# Pairing a helical minibinder with the basic face of an EVE domain

A protein surface rich in arginine and lysine poses an awkward chemical problem. Its charged groups are well solvated, so a partner that covers them must replace the water it displaces. Yet the same side chains have long hydrocarbon stems, and arginine ends in a flat guanidinium group against which other residues can lie. At each position, a designer must choose among charge pairing, hydrogen bonding and nonpolar contact.

The target here is an EVE domain-containing protein from Rhodobacterales, possibly represented by just one of its domains. All structures and outcomes below come from computational prediction, and none from measurement.

Target sequence: METKYWIGVVGAKHAVTGRTRGICAFSHGKEQAISKLAPGDRFAYYAPREGYRAGDAVQAFVATGTVGDGEPFEADFDGNPAWVRSATYELETRAPIRPLLEPLSFVTNPKNWGMAFRRSLFEISTDDFLLIETAMRDT

Starting binder sequence: QTEDEEDDFYDSLEDLFEAIAQFFEVRARRRRAEAAGASEEEIEALEEQEEIFLEEIEQILVYILEYLLSQ

The predicted pose of the binder on its target:
Amino acid sequence: METKYWIGVVGAKHAVTGRTRGICAFSHGKEQAISKLAPGDRFAYYAPREGYRAGDAVQAFVATGTVGDGEPFEADFDGNPAWVRSATYELETRAPIRPLLEPLSFVTNPKNWGMAFRRSLFEISTDDFLLIETAMRDT
Amino acid sequence: QTEDEEDDFYDSLEDLFEAIAQFFEVRARRRRAEAAGASEEEIEALEEQEEIFLEEIEQILVYILEYLLSQ
């Protein structure tokens, strides 16, 4: 089984909830989204803002995690039902996106870089994930 | 084409309206902070937030146009 690396676009508050509860959720908690991930997969949360359509702009990677064993299940996530997997979290520092626009290979249009993050959940290369981790450790 | 892409598009439409609202809200916060004599650091942070929301609006508009043209 090949480990996959993912970006989830979420509010920063979502990342805090996930870390606190030991769970992950993507694309508004849809079952179809969480079903794409497998145990051992890794993810980074990118936060445009502090909350979902709320709060100040953040524009940073705010957490990394690893998908735990087991199947997806329904849980409460900040007062809303969501399909989740168990997860352990590693990094929680904020790495701003702007210094990463050039080295990240999935940012194919640096002038309109926000377009890459209009996808709520997407797979990235191992090298891009390592760049994100390095940036978060250096913060 | 896909259900995921369509969902992301509708999310972006909603995000556009929210980004416009947030741009004006942050602008109002900056003006109130200026009137209250807030520090230069606080004013500059709010100005940066204002610019970020304006950039977000522009980027969402480009995304929406490209999505519609691909249909």

The 71-residue binder meets the target with two helices. Helix 1 presents acidic side chains to the target's Lys30, Lys36, Arg53 and Arg118. Helix 2 runs past the target's Arg49, Ala57 and Arg98 and the stretch from Asn112 to Arg118. Each trial introduces mutations into the reference, meaning the best design so far, and is judged against it. The starting binder is the first reference.

## Contacts on both helices

Trial 1 puts lysine in place of Asp7 and leucine in place of Ile52, and the result is a far poorer predicted binder. In the reference, Asp7 forms a salt bridge with target Lys30, while Ile52 rests against target Ala57 and Gln59. The variant has no reliably modelled position on the target, so its contacts cannot be read. Setting lysine opposite lysine is a plausible cause, although leucine's different branching may also matter. Neither mutation is kept.

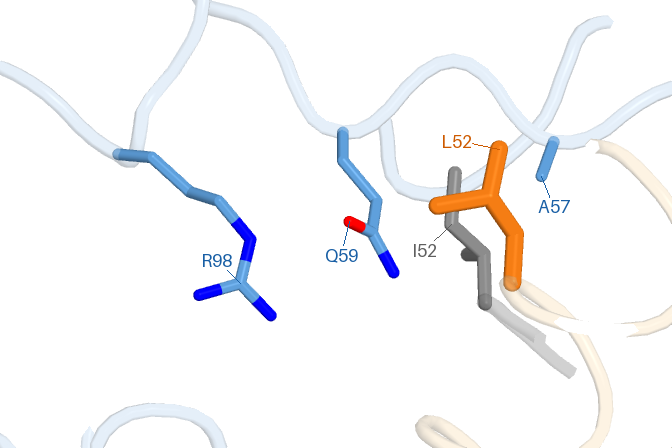
Leucine in place of Ile52 near target Ala57, Gln59 and Arg98, with the old side chain gray, the new one orange and target residues blue. Throughout, dashed lines are the polar contacts of just the one model drawn; the text counts only contacts that most of the models share.

In trial 2, tryptophan in place of Ser12 and aspartate in place of Phe53 are predicted to weaken binding greatly. Ser12 normally hydrogen-bonds to target Arg118, and Phe53 lies against target Arg49. The complex can no longer be modelled with confidence. An indole may be too bulky for the serine's space, and aspartate, despite its complementary charge, cannot supply a ring's broad surface.

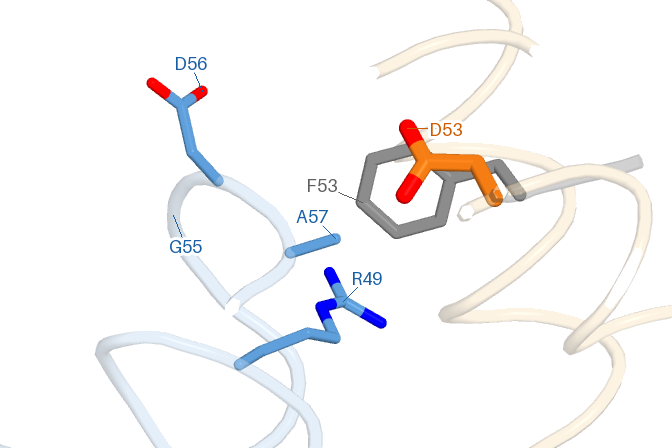
Aspartate in place of Phe53, with the variant overlaid on the earlier design's pose, near target Arg49, Gly55, Asp56 and Ala57.

## Tyr63 and the polar contacts

Trial 3 tests phenylalanine in place of Tyr63, which is expected to reduce affinity. Both rings lie against target Arg118, so the contacts do not explain the difference. Because only the hydroxyl is removed, we can infer that it contributes something, perhaps by making the ring a better partner for guanidinium or by suiting a partly solvated position.

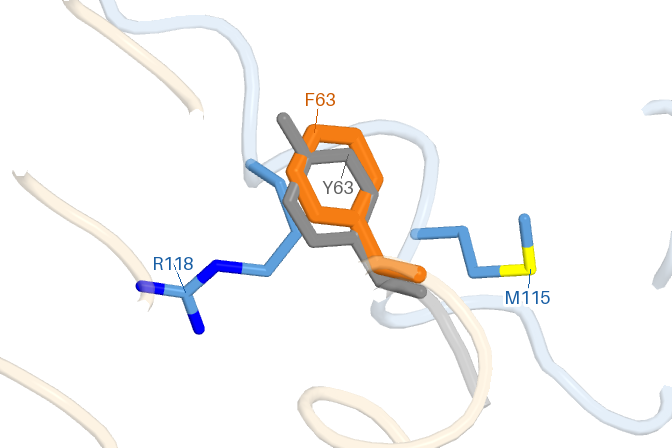
Phenylalanine in place of Tyr63, beside target Met115 and Arg118.

Alanine in place of Glu3, together with methionine in place of Tyr63, is predicted to be severely damaging in trial 4. Glu3 only grazes target Gln32, whereas Tyr63 lies against target Arg118. With no dependable model of the new complex, suspicion falls mainly on the exchange of a flat ring for a flexible chain, though the paired mutations cannot be separated.

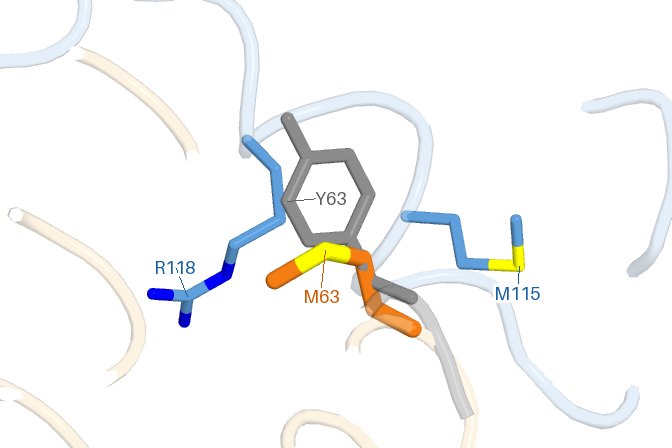
Methionine in place of Tyr63, beside target Met115 and Arg118.

Trial 5 combines asparagine in place of Asp8 with lysine in place of Gln59 and gives a much poorer predicted binder. Asp8 contacts target Arg119 and hydrogen-bonds to both the side chain and backbone of target Ser120. The binder's Gln59 sits against target Trp113 and Gly114, hydrogen-bonding to the glycine backbone. The variant's placement is uncertain. Each mutation alters a hydrogen-bonding group and makes the binder less negative, so either could be responsible.

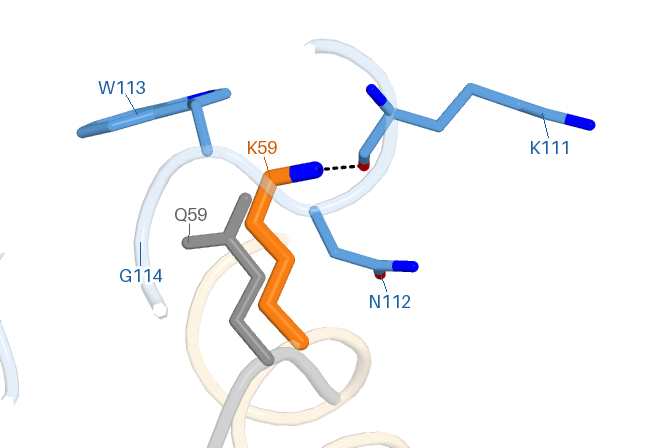
Lysine in place of the binder's Gln59, near target Lys111, Asn112, Trp113 and Gly114.

Trial 6, with glycine in place of Glu56 and glutamate in place of Tyr63, is expected to reduce affinity sharply. Glu56 lies at the fringe of target Arg49 and Arg118, and Tyr63 contacts the latter. No convincing bound arrangement emerges. Glycine may destabilize helix 2, and the ring is lost again; offering the arginine a new carboxylate evidently does not compensate in this combination.

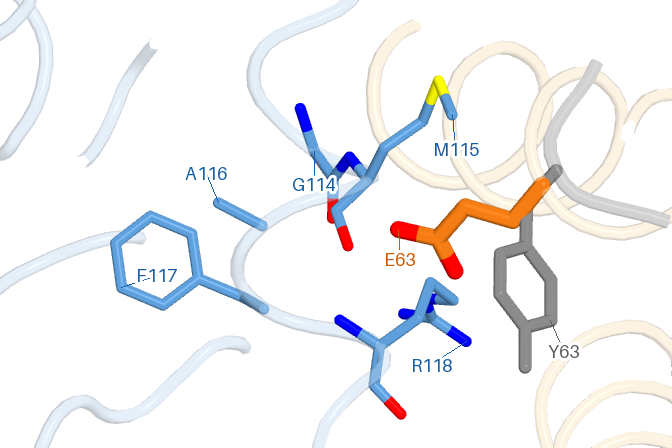
Glutamate in place of Tyr63, with the variant overlaid on the earlier design's pose, near target residues Gly114 through Arg118.

For trial 7, arginine in place of Asp4 and glutamine in place of Asp7 are predicted to weaken binding drastically. The aspartates form salt bridges with target Lys36 and Lys30, respectively. One site is now positive and the other neutral, and the binder cannot be placed confidently. This suggests that the start of helix 1 needs negative charge opposite these lysines.

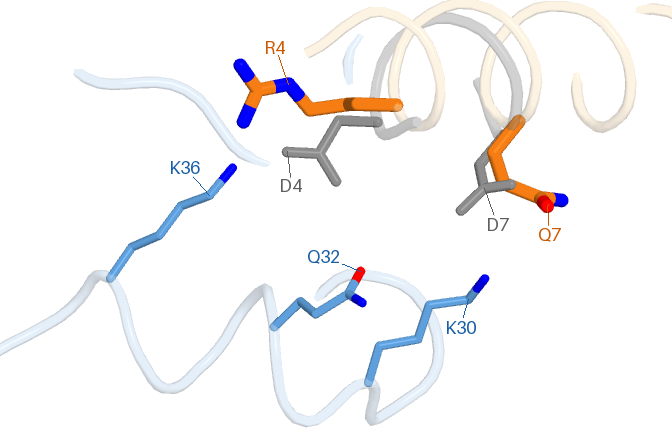
Arginine in place of Asp4 and glutamine in place of Asp7, near target Lys30, Gln32 and Lys36.

Lysine in place of Tyr63, the sole mutation in trial 8, makes a far poorer predicted binder. The ring that lay against target Arg118 gives way to a positive side chain, and the modelled complex becomes unreliable. Charge repulsion and lost surface are both likely contributors. The series at position 63 fits a preference for an aromatic ring, best with its hydroxyl. The starting design remains the reference.

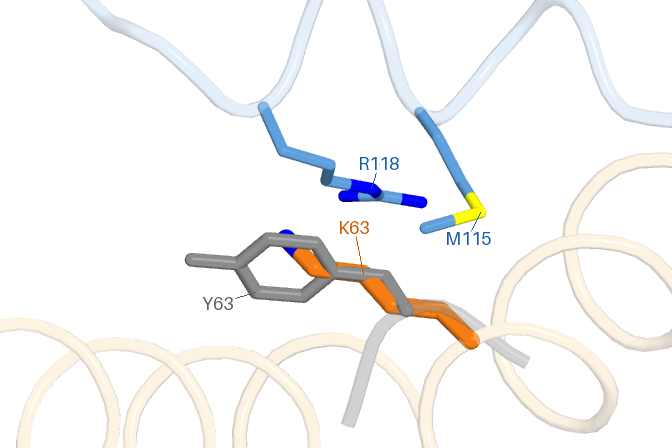
Lysine in place of Tyr63, beside target Met115 and Arg118.

## Helix 2 from the Ala57 loop to Arg118

Trial 9 introduces methionine in place of Gln49 and is predicted to be tolerated, with no clear gain or loss. The glutamine touches target Asp56 and hydrogen-bonds to the backbone of target Ala57, while methionine makes no persistent target contact. Those interactions therefore seem dispensable. With no advantage, the mutation is not carried forward.

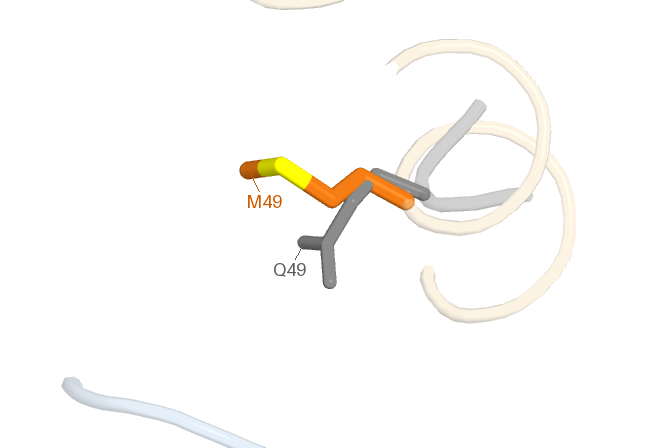
Methionine in place of Gln49, with the old binder overlaid on the new pose and no target residue near enough to be drawn.

Valine in place of Ile52, in trial 10, leaves expected affinity about the same. The shorter side chain retains β-branching but loses steady contact with target Ala57 and Gln59. This patch apparently contributes little, a reminder that a visible contact need not be an important one. The reference keeps isoleucine.

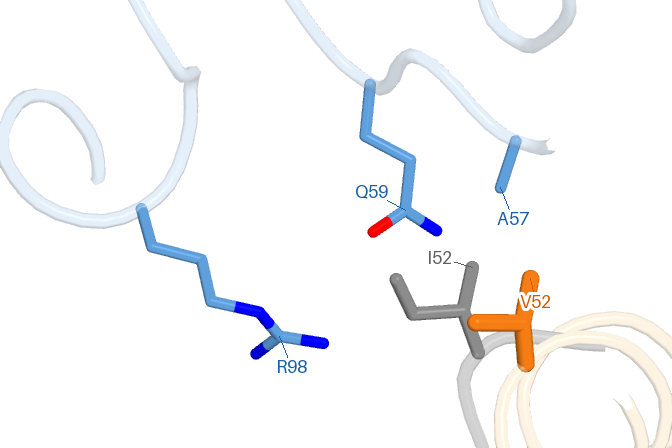
Valine in place of Ile52, near target Ala57, Gln59 and Arg98.

Trial 11 pairs leucine in place of the binder's Arg30 with phenylalanine in place of Tyr63 and is predicted to weaken binding. Neither residue at position 30 engages the target consistently, and the phenylalanine still lies against target Arg118. The outcome resembles trial 3, so the missing hydroxyl is a sufficient explanation.

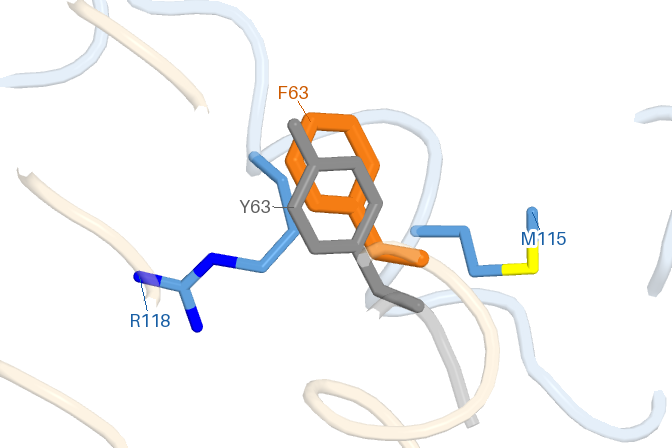
Phenylalanine in place of Tyr63, shown with target Met115 and Arg118.

In trial 12, serine in place of Glu56 and valine in place of Ile60 are predicted to be highly damaging. Glu56 skirts target Arg49 and Arg118, and Ile60 presses against Arg118. No trustworthy complex results. Shortening both side chains may leave the arginine poorly supported, and both replacements are weaker helix formers.

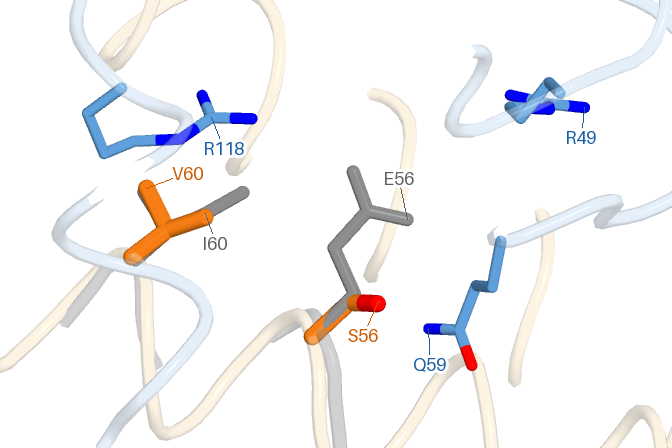
Valine in place of Ile60 and serine in place of Glu56, near target Arg49, Gln59 and Arg118.

## Helix 1 and target Arg53

Glycine in place of Asp4 and arginine in place of Glu14 make trial 13 a poorer predicted binder. Glycine gives up the salt bridge to target Lys36. Arg14 still lies against target Arg53, but brings a like charge where glutamate formed a salt bridge. Either loss could account for the decline, and neither mutation is retained.

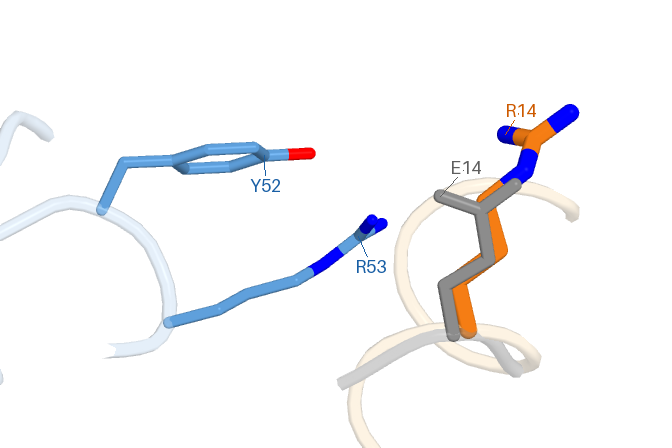
Arginine in place of Glu14, beside target Tyr52 and Arg53.

Trial 14 places isoleucine in place of Glu18 and glutamate in place of Gln49, and is expected to enhance affinity. Ile18 lies against target Arg53, as Glu18 did without forming a salt bridge. Glu49 loses the glutamine's contacts with target Asp56 and Ala57. Elsewhere, the binder's Gln22 gains hydrogen bonds to target Arg49 and the Arg53 backbone, while its Gln59 stops resting against target Trp113.

Isoleucine may better suit the arginine's hydrocarbon stem, and Glu49 may help through longer-range attraction, but neither is tested alone. Both enter the new reference.

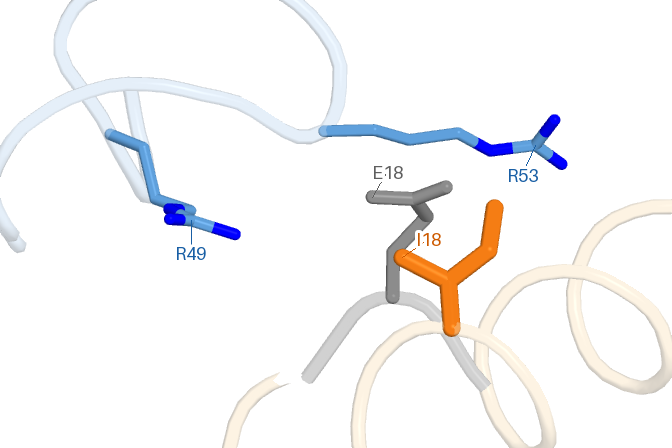
Isoleucine in place of Glu18, near target Arg49 and Arg53.

## Helix 2 at Arg49 and the Asn112 segment

Trial 15, with methionine in place of Glu56 and asparagine in place of Gln59, is predicted to weaken binding severely. In the current reference, Glu56 forms a salt bridge with target Arg118, and the binder's Gln59 hydrogen-bonds to the target backbone at Lys111, Trp113 and Gly114. The variant finds no well-defined position. It both removes a charge and shortens an amide side chain, and this trial alone cannot distinguish their effects. The reference is unchanged.

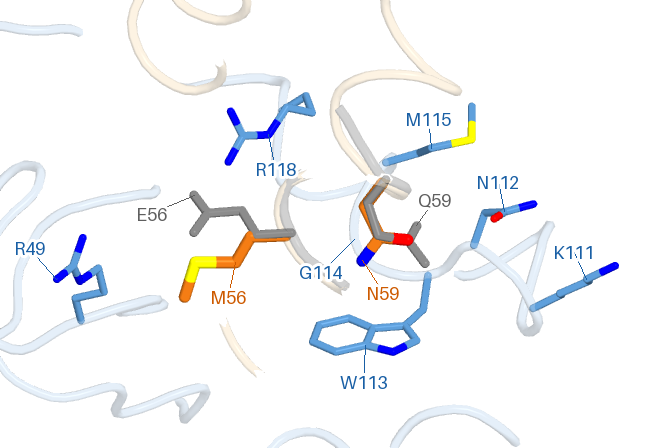
Asparagine in place of Gln59 and methionine in place of Glu56, overlaid on the earlier design's pose, near target Arg49, Lys111 through Met115, and Arg118.

In trial 16, tyrosine in place of Phe53 and leucine in place of Val62 yield a better predicted binder. Tyr53 preserves the ring contact with target Arg49 and adds a hydrogen bond to it. Leu62 touches target Asn112 and Met115, as valine did. The binder's Tyr63 gains contact with target Met115, while Gln22 loses its recently acquired hydrogen bonds. The added hydroxyl is a plausible benefit, as are leucine's greater reach and helix propensity. Both mutations are carried forward.

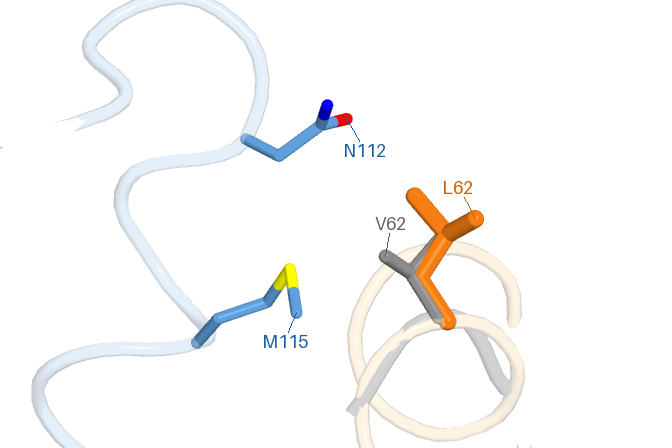
Leucine in place of Val62, beside target Asn112 and Met115.

Trial 17 tests asparagine in place of Gln59 alone, and it is predicted to strengthen binding. In this reference, the glutamine hydrogen-bonds to target Asn112 and lies against Asn112 and Gly114. Asparagine retains these interactions and also contacts target Met115, which Tyr63 now releases. The shorter amide may fit this segment more closely, and it is kept. The result points to the loss of Glu56 as the problem in trial 15, although the intervening mutations could also have changed what position 59 accepts.

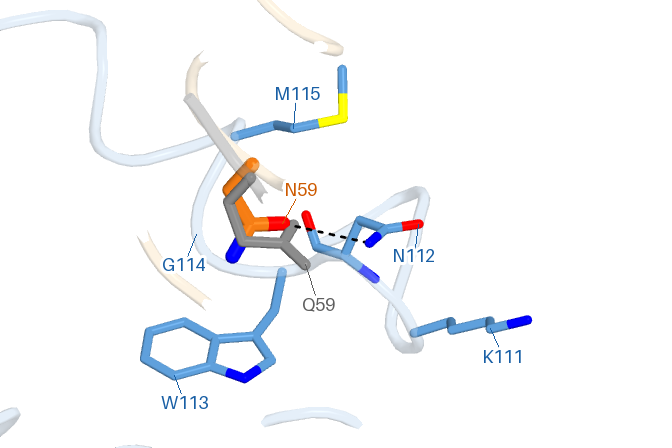
Asparagine in place of the binder's Gln59, near target residues Lys111 through Met115.

## What the target asks of a binder

The best design carries Ile18, Glu49, Tyr53, Asn59 and Leu62. It is a far better predicted binder than the starting design, and its interface is modelled with confidence.

Final binder sequence: QTEDEEDDFYDSLEDLFIAIAQFFEVRARRRRAEAAGASEEEIEALEEEEEIYLEEIENILLYILEYLLSQ

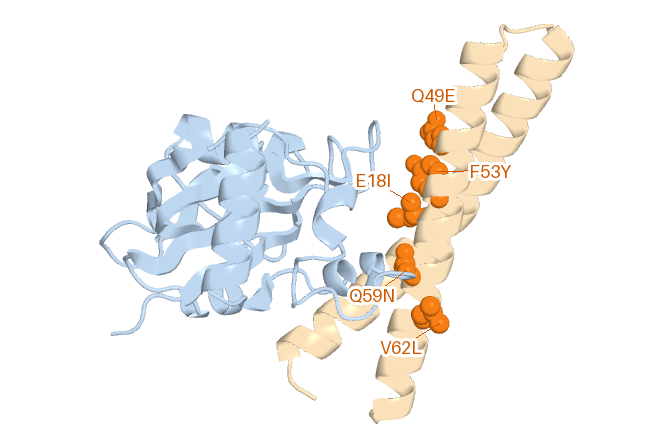
The final complex, with the target pale blue, the binder pale orange and side chains that differ from the start as orange spheres.

Along helix 1, the predictions favor an acidic face. Asp4 and Asp7 pair with target Lys36 and Lys30, Glu14 with target Arg53, and Asp15 with target Arg53 and Arg118. Asp8, Asp11 and Ser12 hydrogen-bond to target Ser120, His28 and Arg118, respectively. This support comes from modelled contacts and paired mutations, with Asp11 and Asp15 never varied. Position 18 can offer nonpolar surface to target Arg53.

Along helix 2, they favor tyrosines at positions 53 and 63 against target Arg49 and Arg118, with Ile60 also supporting Arg118. A short amide at 59 and leucine at 62 suit the target's Asn112 and Met115. Glu55 pairs with target Arg98, and Glu56, which ends up paired with target Arg49, appears worth preserving. Positions 49 and 52 allow some latitude.

The changes to avoid, according to these predictions, are positive charges facing the target's lysines and arginines, removal of the acids that pair with them, and loss of the aromatic rings. Position 63 gives the clearest warning, since even removing its hydroxyl is expected to reduce affinity.